Designing a minibinder against UPF0102 protein GX406_07690

The target is GX406_07690, a UPF0102 family protein from Microbacteriaceae; the sequence used here may be just one domain of it.

Target sequence: MDGFSQCAGNPRCRLSSGELGQAGEQLAADHLASQGFRILARNWRSSRGEIDIVAASGQTVVFAEVKTRRSLRAGIPLEAITVAKLARIRHLAAEWLAATGTHSEEIRVDVYAIVHEHPTTRLQHIQAVG

The site is an exposed strand running from the target's Thr120 to Gln127, flanked by a helix bearing Leu27, His31 and Gln35. Every structure and binding outcome here comes from a model's predictions, with nothing measured in the lab.

The starting 78-residue minibinder: MRRRVYEYQESPNTRVRVEVEADDEGNLTKLTLRRSASPDEDGERGRTDEEIIVGNREAAEAVLRENGIDPEILEEFR

Backbone model:
Amino acid sequence: MDGFSQCAGNPRCRLSSGELGQAGEQLAADHLASQGFRILARNWRSSRGEIDIVAASGQTVVFAEVKTRRSLRAGIPLEAITVAKLARIRHLAAEWLAATGTHSEEIRVDVYAIVHEHPTTRLQHIQAVG
Amino acid sequence: MRRRVYEYQESPNTRVRVEVEADDEGNLTKLTLRRSASPDEDGERGRTDEEIIVGNREAAEAVLRENGIDPEILEEFR
């Protein structure tokens, strides 16, 4: 119960947008770690954008996009990623690999969709969206 | 701290895990429900995990009922 727990039991206590995003990202990082991945970077920035989480296990490097919201809009899938967004993440991944000198046999783009509607947190992890 | 894990195969491709944490007095402090599904033969591509995390007993009972799990598993906790 990390960053979300400071408001436990109090419906009038709300995380700021920054606090919500940070708590969601930490939850995603914890989830990756529970899967055996080592976190290599968080919030890595270049002139072209930002990668939320970079993690590795064995010969695989995962580039994870994390989206955290206060509630679901009716009927909108949380896990959806557009072709354009995927291409952008892949370009950022290539930049990160070049900048760090990292060699890997497999790269993977994953998506975390997190909804925090006090007192409940829901996480959906979609592996290998591209 | 007390911790109990309940895990079962819900279907050929779906595994459910419920983890309950409680303090030394037996008060429930956290329930995590995780559903892992793999829709293909490779077992990695397209795999999804869903987690629901709650921090009190009332929400834990609601989550269990919403997911078709008998809240009787919480009887040893407060």

The binder lays its fourth strand alongside the target's, with backbone hydrogen bonds from its Arg47, Asp49, Glu51 and Ile53 to the target's Gln127, His125, Leu123 and Thr121, respectively. Its helix adds a salt bridge from Glu66 to the target's Arg122. Each mutant is made from, and compared with, the current lead, meaning the best design so far. All substitutions are in the binder.

1. E44Q leaves predicted binding about the same. Glu44, in a binder loop, sits near the like-charged Glu106 of the target. Glutamine removes that charge and only grazes the target's Gln127, so any repulsion there seems to cost little.

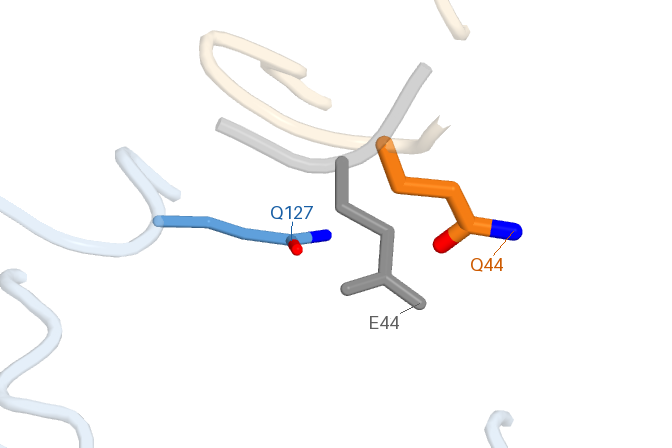
E44Q beside the target's Gln127, with the old side chain gray, the new one orange and target residues blue. In every panel, a dashed line is a polar contact in that particular model; the text goes by what most predictions agree on, which may be fewer bonds.

2. With I53V, the model sees no real change in binding. The shorter valine keeps the strand's backbone bond to the target's Thr121 but stops packing against Leu27. Elsewhere, binder Gly46 gains a backbone bond to the target's Gln127 while binder Glu50 loses its bond to Gln124, so gains and losses may cancel.

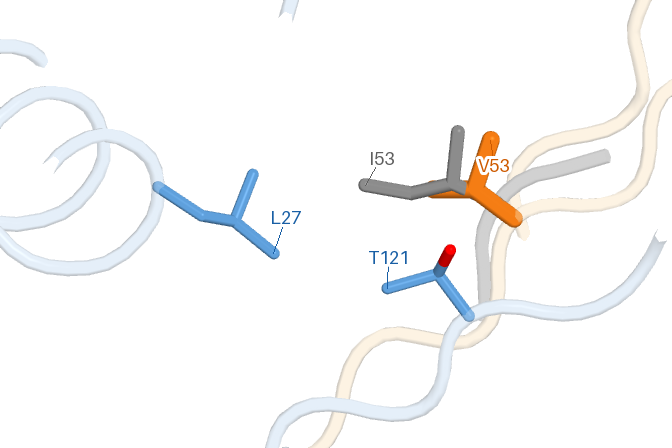
I53V with the target's Leu27 and Thr121.

3. R47K is an equally good predicted binder. Lysine gives up arginine's packing against the target's Gln127 but keeps the backbone bond to it, which suggests that the main chain matters more at this end of the strand.

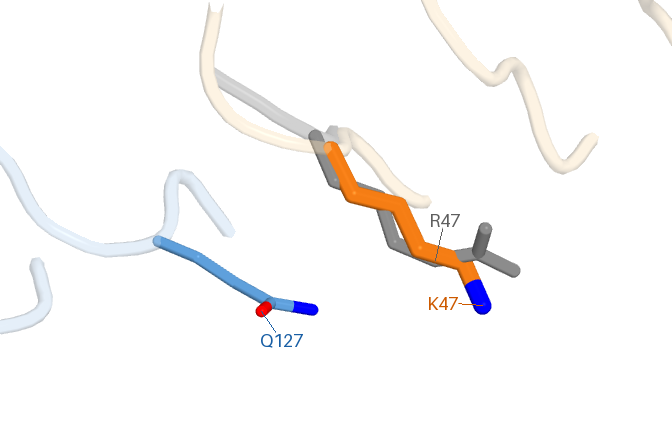
R47K with the target's Gln127.

4. The double mutant I52H and I53S is far less likely to bind, by the model. The two strand isoleucines pack against the target's Arg122 and Leu27, respectively, and with polar replacements no reliable pose emerges. Losing adjacent hydrophobic, strand-favoring residues may undermine the pairing, though neither substitution can be blamed alone.

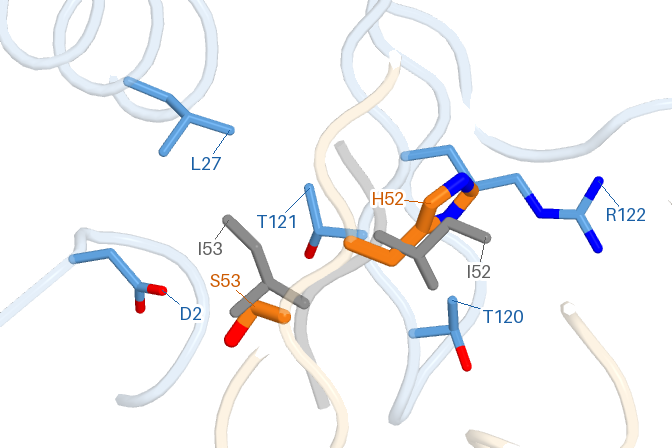
I52H and I53S with the target's Leu27, Thr120, Thr121 and Arg122.

5. E51K makes a much poorer predicted binder. Glu51, in mid-strand, packs against the target's His31 and Leu123, whereas the model cannot place the lysine mutant with confidence. A positive charge plausibly suits this partly hydrophobic spot badly.

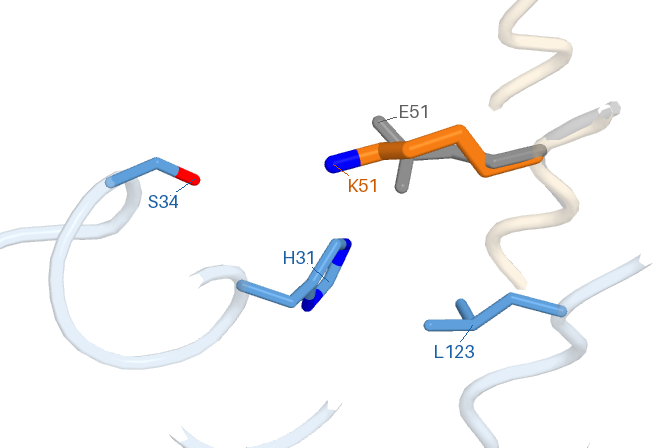
E51K, laid onto the earlier pose, with the target's His31, Ser34 and Leu123.

6. T48I makes little difference to predicted binding. The strand's Thr48 only brushes the target's His125 and Ile126, and isoleucine packs properly against Ile126. The pairing is chemically sensible but brings no clear gain, and the starting design remains the current lead.

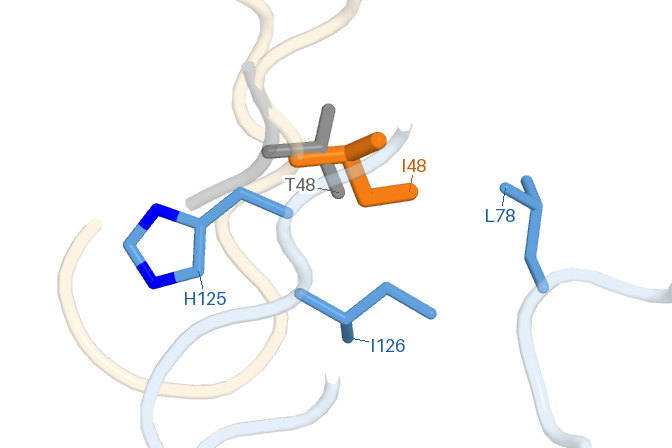
T48I with the target's Leu78, His125 and Ile126.

7. E51I gives a better predicted binder and becomes the current lead. The pose shifts: where Glu51 lies against the target's His31 and Leu123, Ile51 packs against Gln124. Binder Thr48 takes over from Arg47 in pairing with the target's Gln127, and binder Glu50 hydrogen-bonds to His31 as Asp49 stops packing there. The strand appears to slide by about a residue. An uncharged, beta-branched side chain probably suits the middle of a paired strand, although the shift makes the cause hard to pin down.

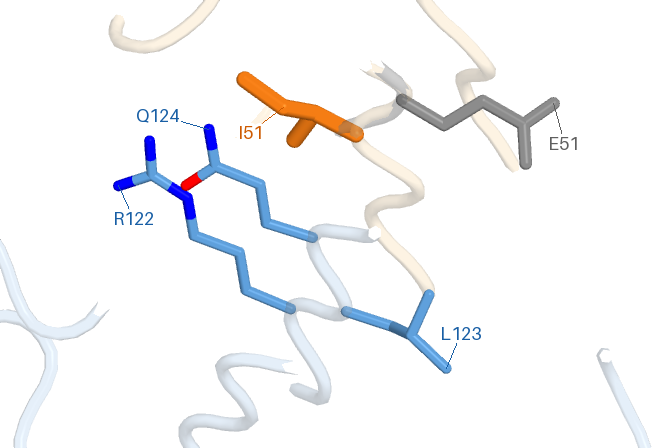
E51I with the target's Arg122, Leu123 and Gln124, the old binder laid onto the new pose.

8. Combining G46R and I53F makes binding far less likely, by the model. Arg46 pairs with and packs against the target's Gln127, where glycine has no stable contact. Phe53 lies on the target's Pro119 and Thr120 instead of Arg122. The pose moves, costing binder Thr48 its hold on Gln127 and binder Asn56 its bond to the target's Thr120. The new contacts apparently fail to compensate, and the two substitutions cannot be separated.

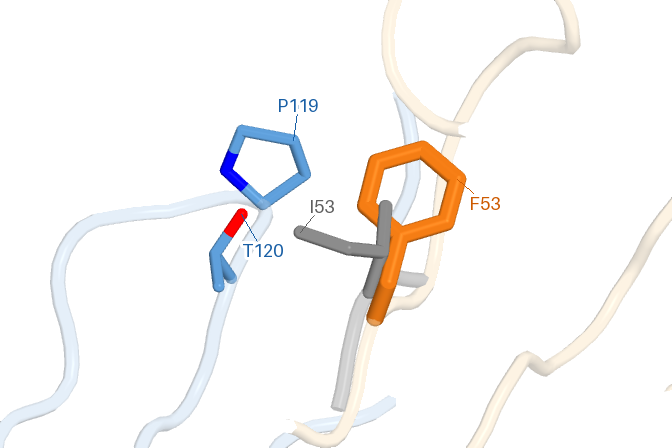
I53F with the target's Pro119 and Thr120, the old binder laid onto the new pose.

9. D49E together with E66R yields a much poorer predicted binder. Asp49 hydrogen-bonds to and packs against the target's Gln124, while the longer glutamate rests on Ile126. Reversing the charge at 66 removes the salt bridge to the target's Arg122 and may repel it. Either could be responsible, and a new bond from binder Arg45 to the backbone of the target's Ile107 does not rescue the mutant.

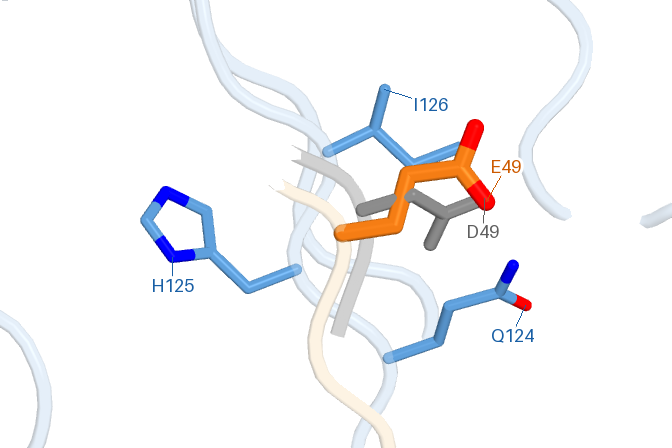
D49E with the target's Gln124, His125 and Ile126.

10. V54A is less likely to bind, by the model. In this pose Val54 makes a backbone bond to the target's Thr121, but alanine only skims Pro119. Alanine favors strands less than valine does, which may loosen the end of the pairing while position 54 takes part in it.

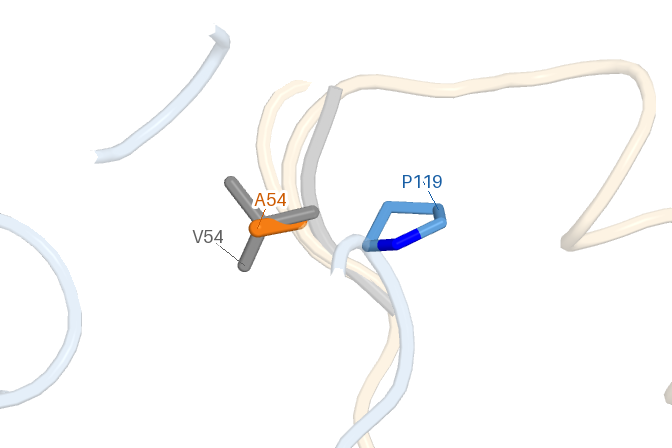
V54A with the target's Pro119, the old binder laid onto the new pose.

11. With D49P, the design is a far poorer predicted binder. Asp49's contacts with the target's Gln124 give way to no dependable pose at all. Proline lacks a backbone NH and fits badly within a sheet, so it probably disrupts the binding strand itself.

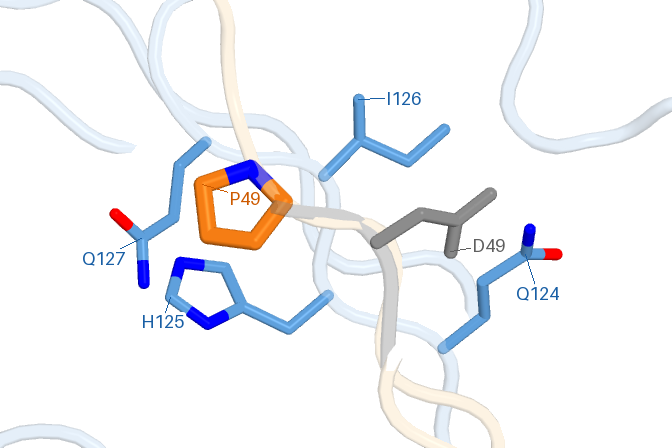
D49P, laid onto the earlier pose, with the target's Gln124, His125, Ile126 and Gln127.

12. R45W plus E66A is a poorer predicted binder. Arg45, in the binder's loop, lightly touches several target residues, including Glu106 and Arg108; tryptophan only brushes Ala128. Alanine at 66 cannot form the salt bridge to the target's Arg122. The strand also slips toward its starting alignment, with binder Arg47 replacing Thr48 opposite Gln127. The lost bridge is a plausible cause, but it is not isolated.

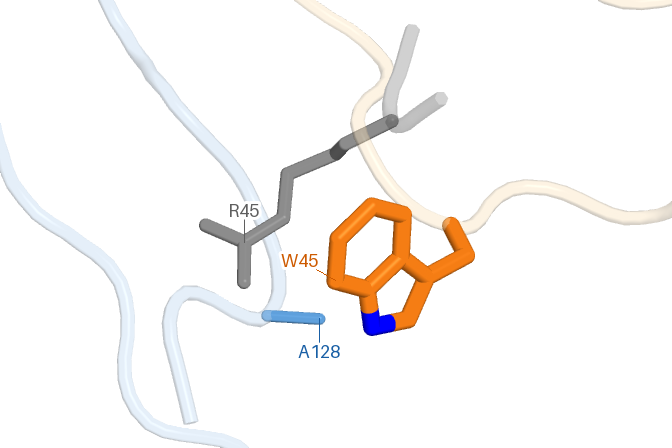
R45W with the target's Ala128, the old binder laid onto the new pose.

13. R47Q lowers the modelled likelihood of binding. Arg47 has only glancing contacts in the current lead, whereas Gln47 pairs with and packs against the target's Gln127. As the pose shifts, binder Asp49 engages the target's His31 and His125, displacing the contacts of binder Thr48 and Glu50. This looks like an even trade, so the contacts do not explain the decline.

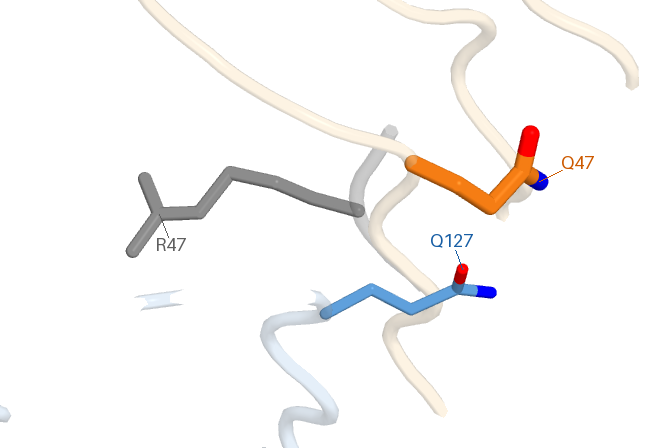
R47Q with the target's Gln127, the old binder laid onto the new pose.

14. The mutant carrying R47S and I51R is much less likely to bind, by the model. Ser47, like arginine, makes only faint contact. Arg51 loses isoleucine's packing on the target's Gln124 and merely grazes Thr121 and Arg122, and the shifted binder loses its Thr48 and Glu50 contacts. As with E51K, a positive charge at 51 may be the problem, though R47S could contribute.

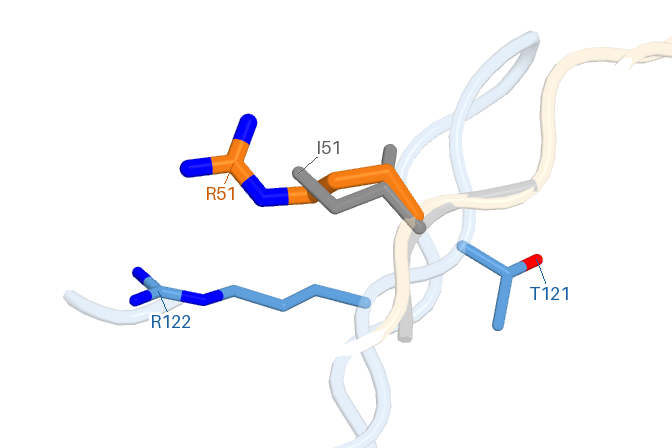
I51R with the target's Thr121 and Arg122, the old binder laid onto the new pose.

15. I53W makes a better predicted binder and takes over as the current lead. Ile53 packs against the target's Arg122, whereas tryptophan lies across Leu27, Thr121 and Leu123 and makes a backbone bond to Thr121. The strand returns to roughly its starting alignment: binder Arg47 pairs with the target's Gln127, and binder Asp49 replaces Glu50 at His31. The broad indole ring probably covers the hydrophobic patch between the target's helix and strand more fully than isoleucine can.

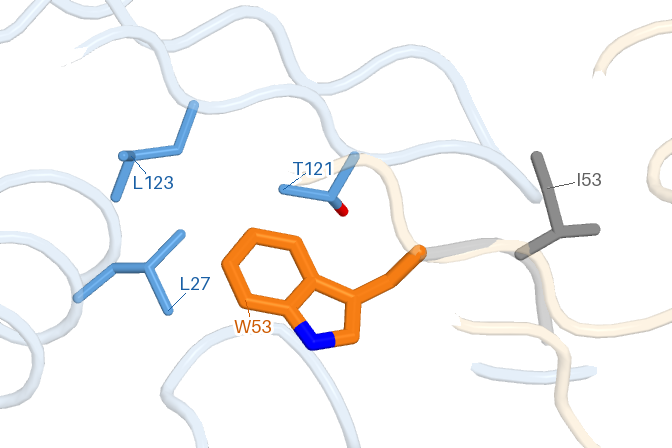
I53W with the target's Leu27, Thr121 and Leu123, the old binder laid onto the new pose.

16. D49E, this time alone, gives a poorer predicted binder. Glutamate keeps aspartate's hydrogen bond and packing with the target's His31, as well as the backbone bond to His125. Farther off, binder Arg47 and Ala59 stop packing against the target's Gln127 and Pro119, respectively. The extra methylene may disturb how the binder sits, though the local contacts show no defect.

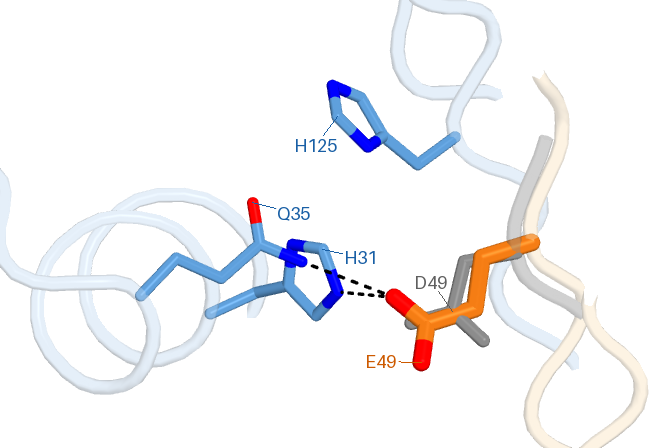
D49E with the target's His31, Gln35 and His125.

17. E44R leaves the design about as likely to bind, by the model. Neither side chain keeps a lasting contact with the target. As with E44Q, the charge on this loop position seems to matter little, and the current lead stays.

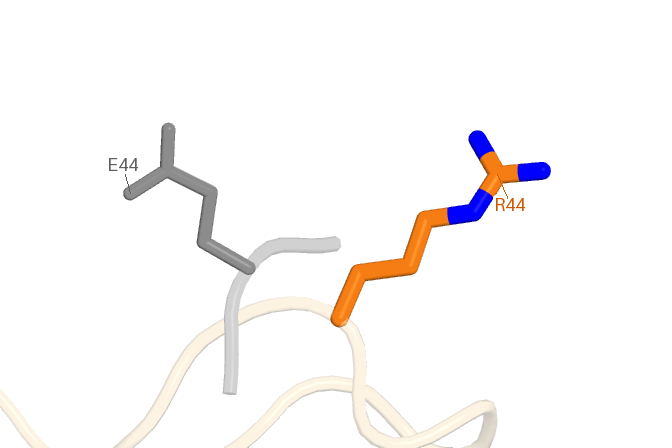
E44R, with no target residue close enough to be drawn.

18. V54Y is a far poorer predicted binder. Val54 only brushes the target's Pro119 and Thr120, and tyrosine does no more with Pro119 and Thr121. The pose shifts, breaking the contacts of binder Arg47 with the target's Gln127 and the bond from binder Asp49 to His31. The bulky ring may be hard to accommodate beside Trp53 without moving the strand.

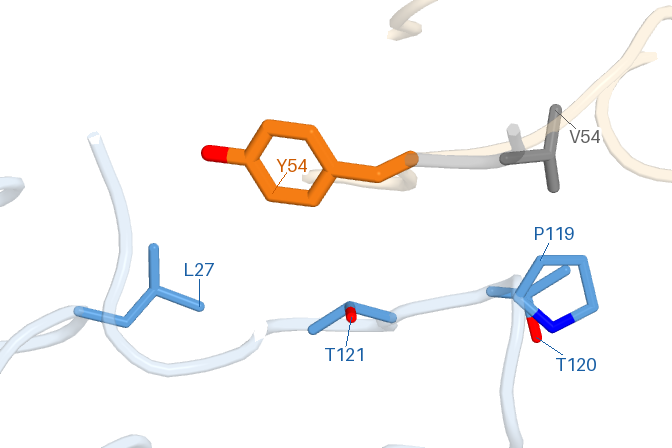
V54Y with the target's Leu27, Pro119, Thr120 and Thr121.

19. D40E with V54A is more likely to bind, by the model, and becomes the current lead. Loop position 40 has no stable target contact with either acid, and Ala54 brushes the target's Pro119 and Thr120 just as valine does. Binder Gly46 gains a backbone bond to the target's Gln127, while binder Ala59 leaves Pro119. Position 54 no longer pairs with Thr121, which may be why alanine is tolerated now, but neither substitution can be given the credit alone.

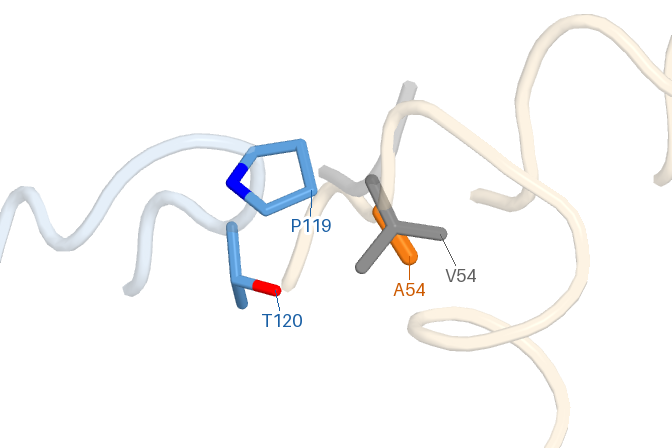
V54A with the target's Pro119 and Thr120.

That mutant is the best design overall. It carries D40E, E51I, I53W and V54A, is a far better predicted binder than the start, and has a confidently modelled interface.

Final sequence: MRRRVYEYQESPNTRVRVEVEADDEGNLTKLTLRRSASPEEDGERGRTDEIIWAGNREAAEAVLRENGIDPEILEEFR

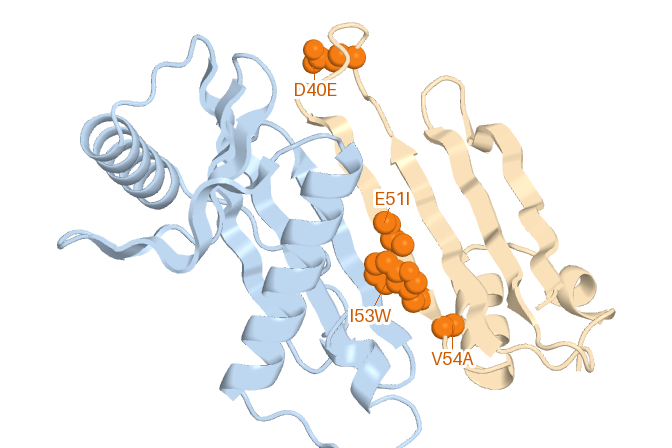
The final complex, with the target pale blue, the binder pale orange and the side chains that differ from the start as orange spheres.

The predictions favor a binder that pairs an unbroken strand with the target's exposed one. In the final model, binder Gly46 and Arg47 make backbone bonds to the target's Gln127, Asp49 to His125, Ile51 to Leu123, Trp53 to Thr121 and Gly55 to Pro119.

Among side chains, the best-supported choices are isoleucine at binder position 51, tryptophan at 53 to cover the target's Leu27 and Leu123, and aspartate rather than glutamate at 49, facing the target's His31. Binder Ile52 and Glu66 meet the target's Arg122 through packing and a salt bridge; both look worth keeping, although they were changed only in double mutants. Position 47 does about equally well with arginine or lysine in the starting pose, and 48 with threonine or isoleucine. Position 44 tolerated different charges, though in the final model Glu44 forms a salt bridge with the target's Arg108.

The model disfavors proline at 49, positive charge at 51, polar residues at 52 and 53 together, and tyrosine at 54. Because the strand can slide along the target, check its alignment before reusing a result: V54A hurts predicted binding in one pose yet belongs to the best design in another.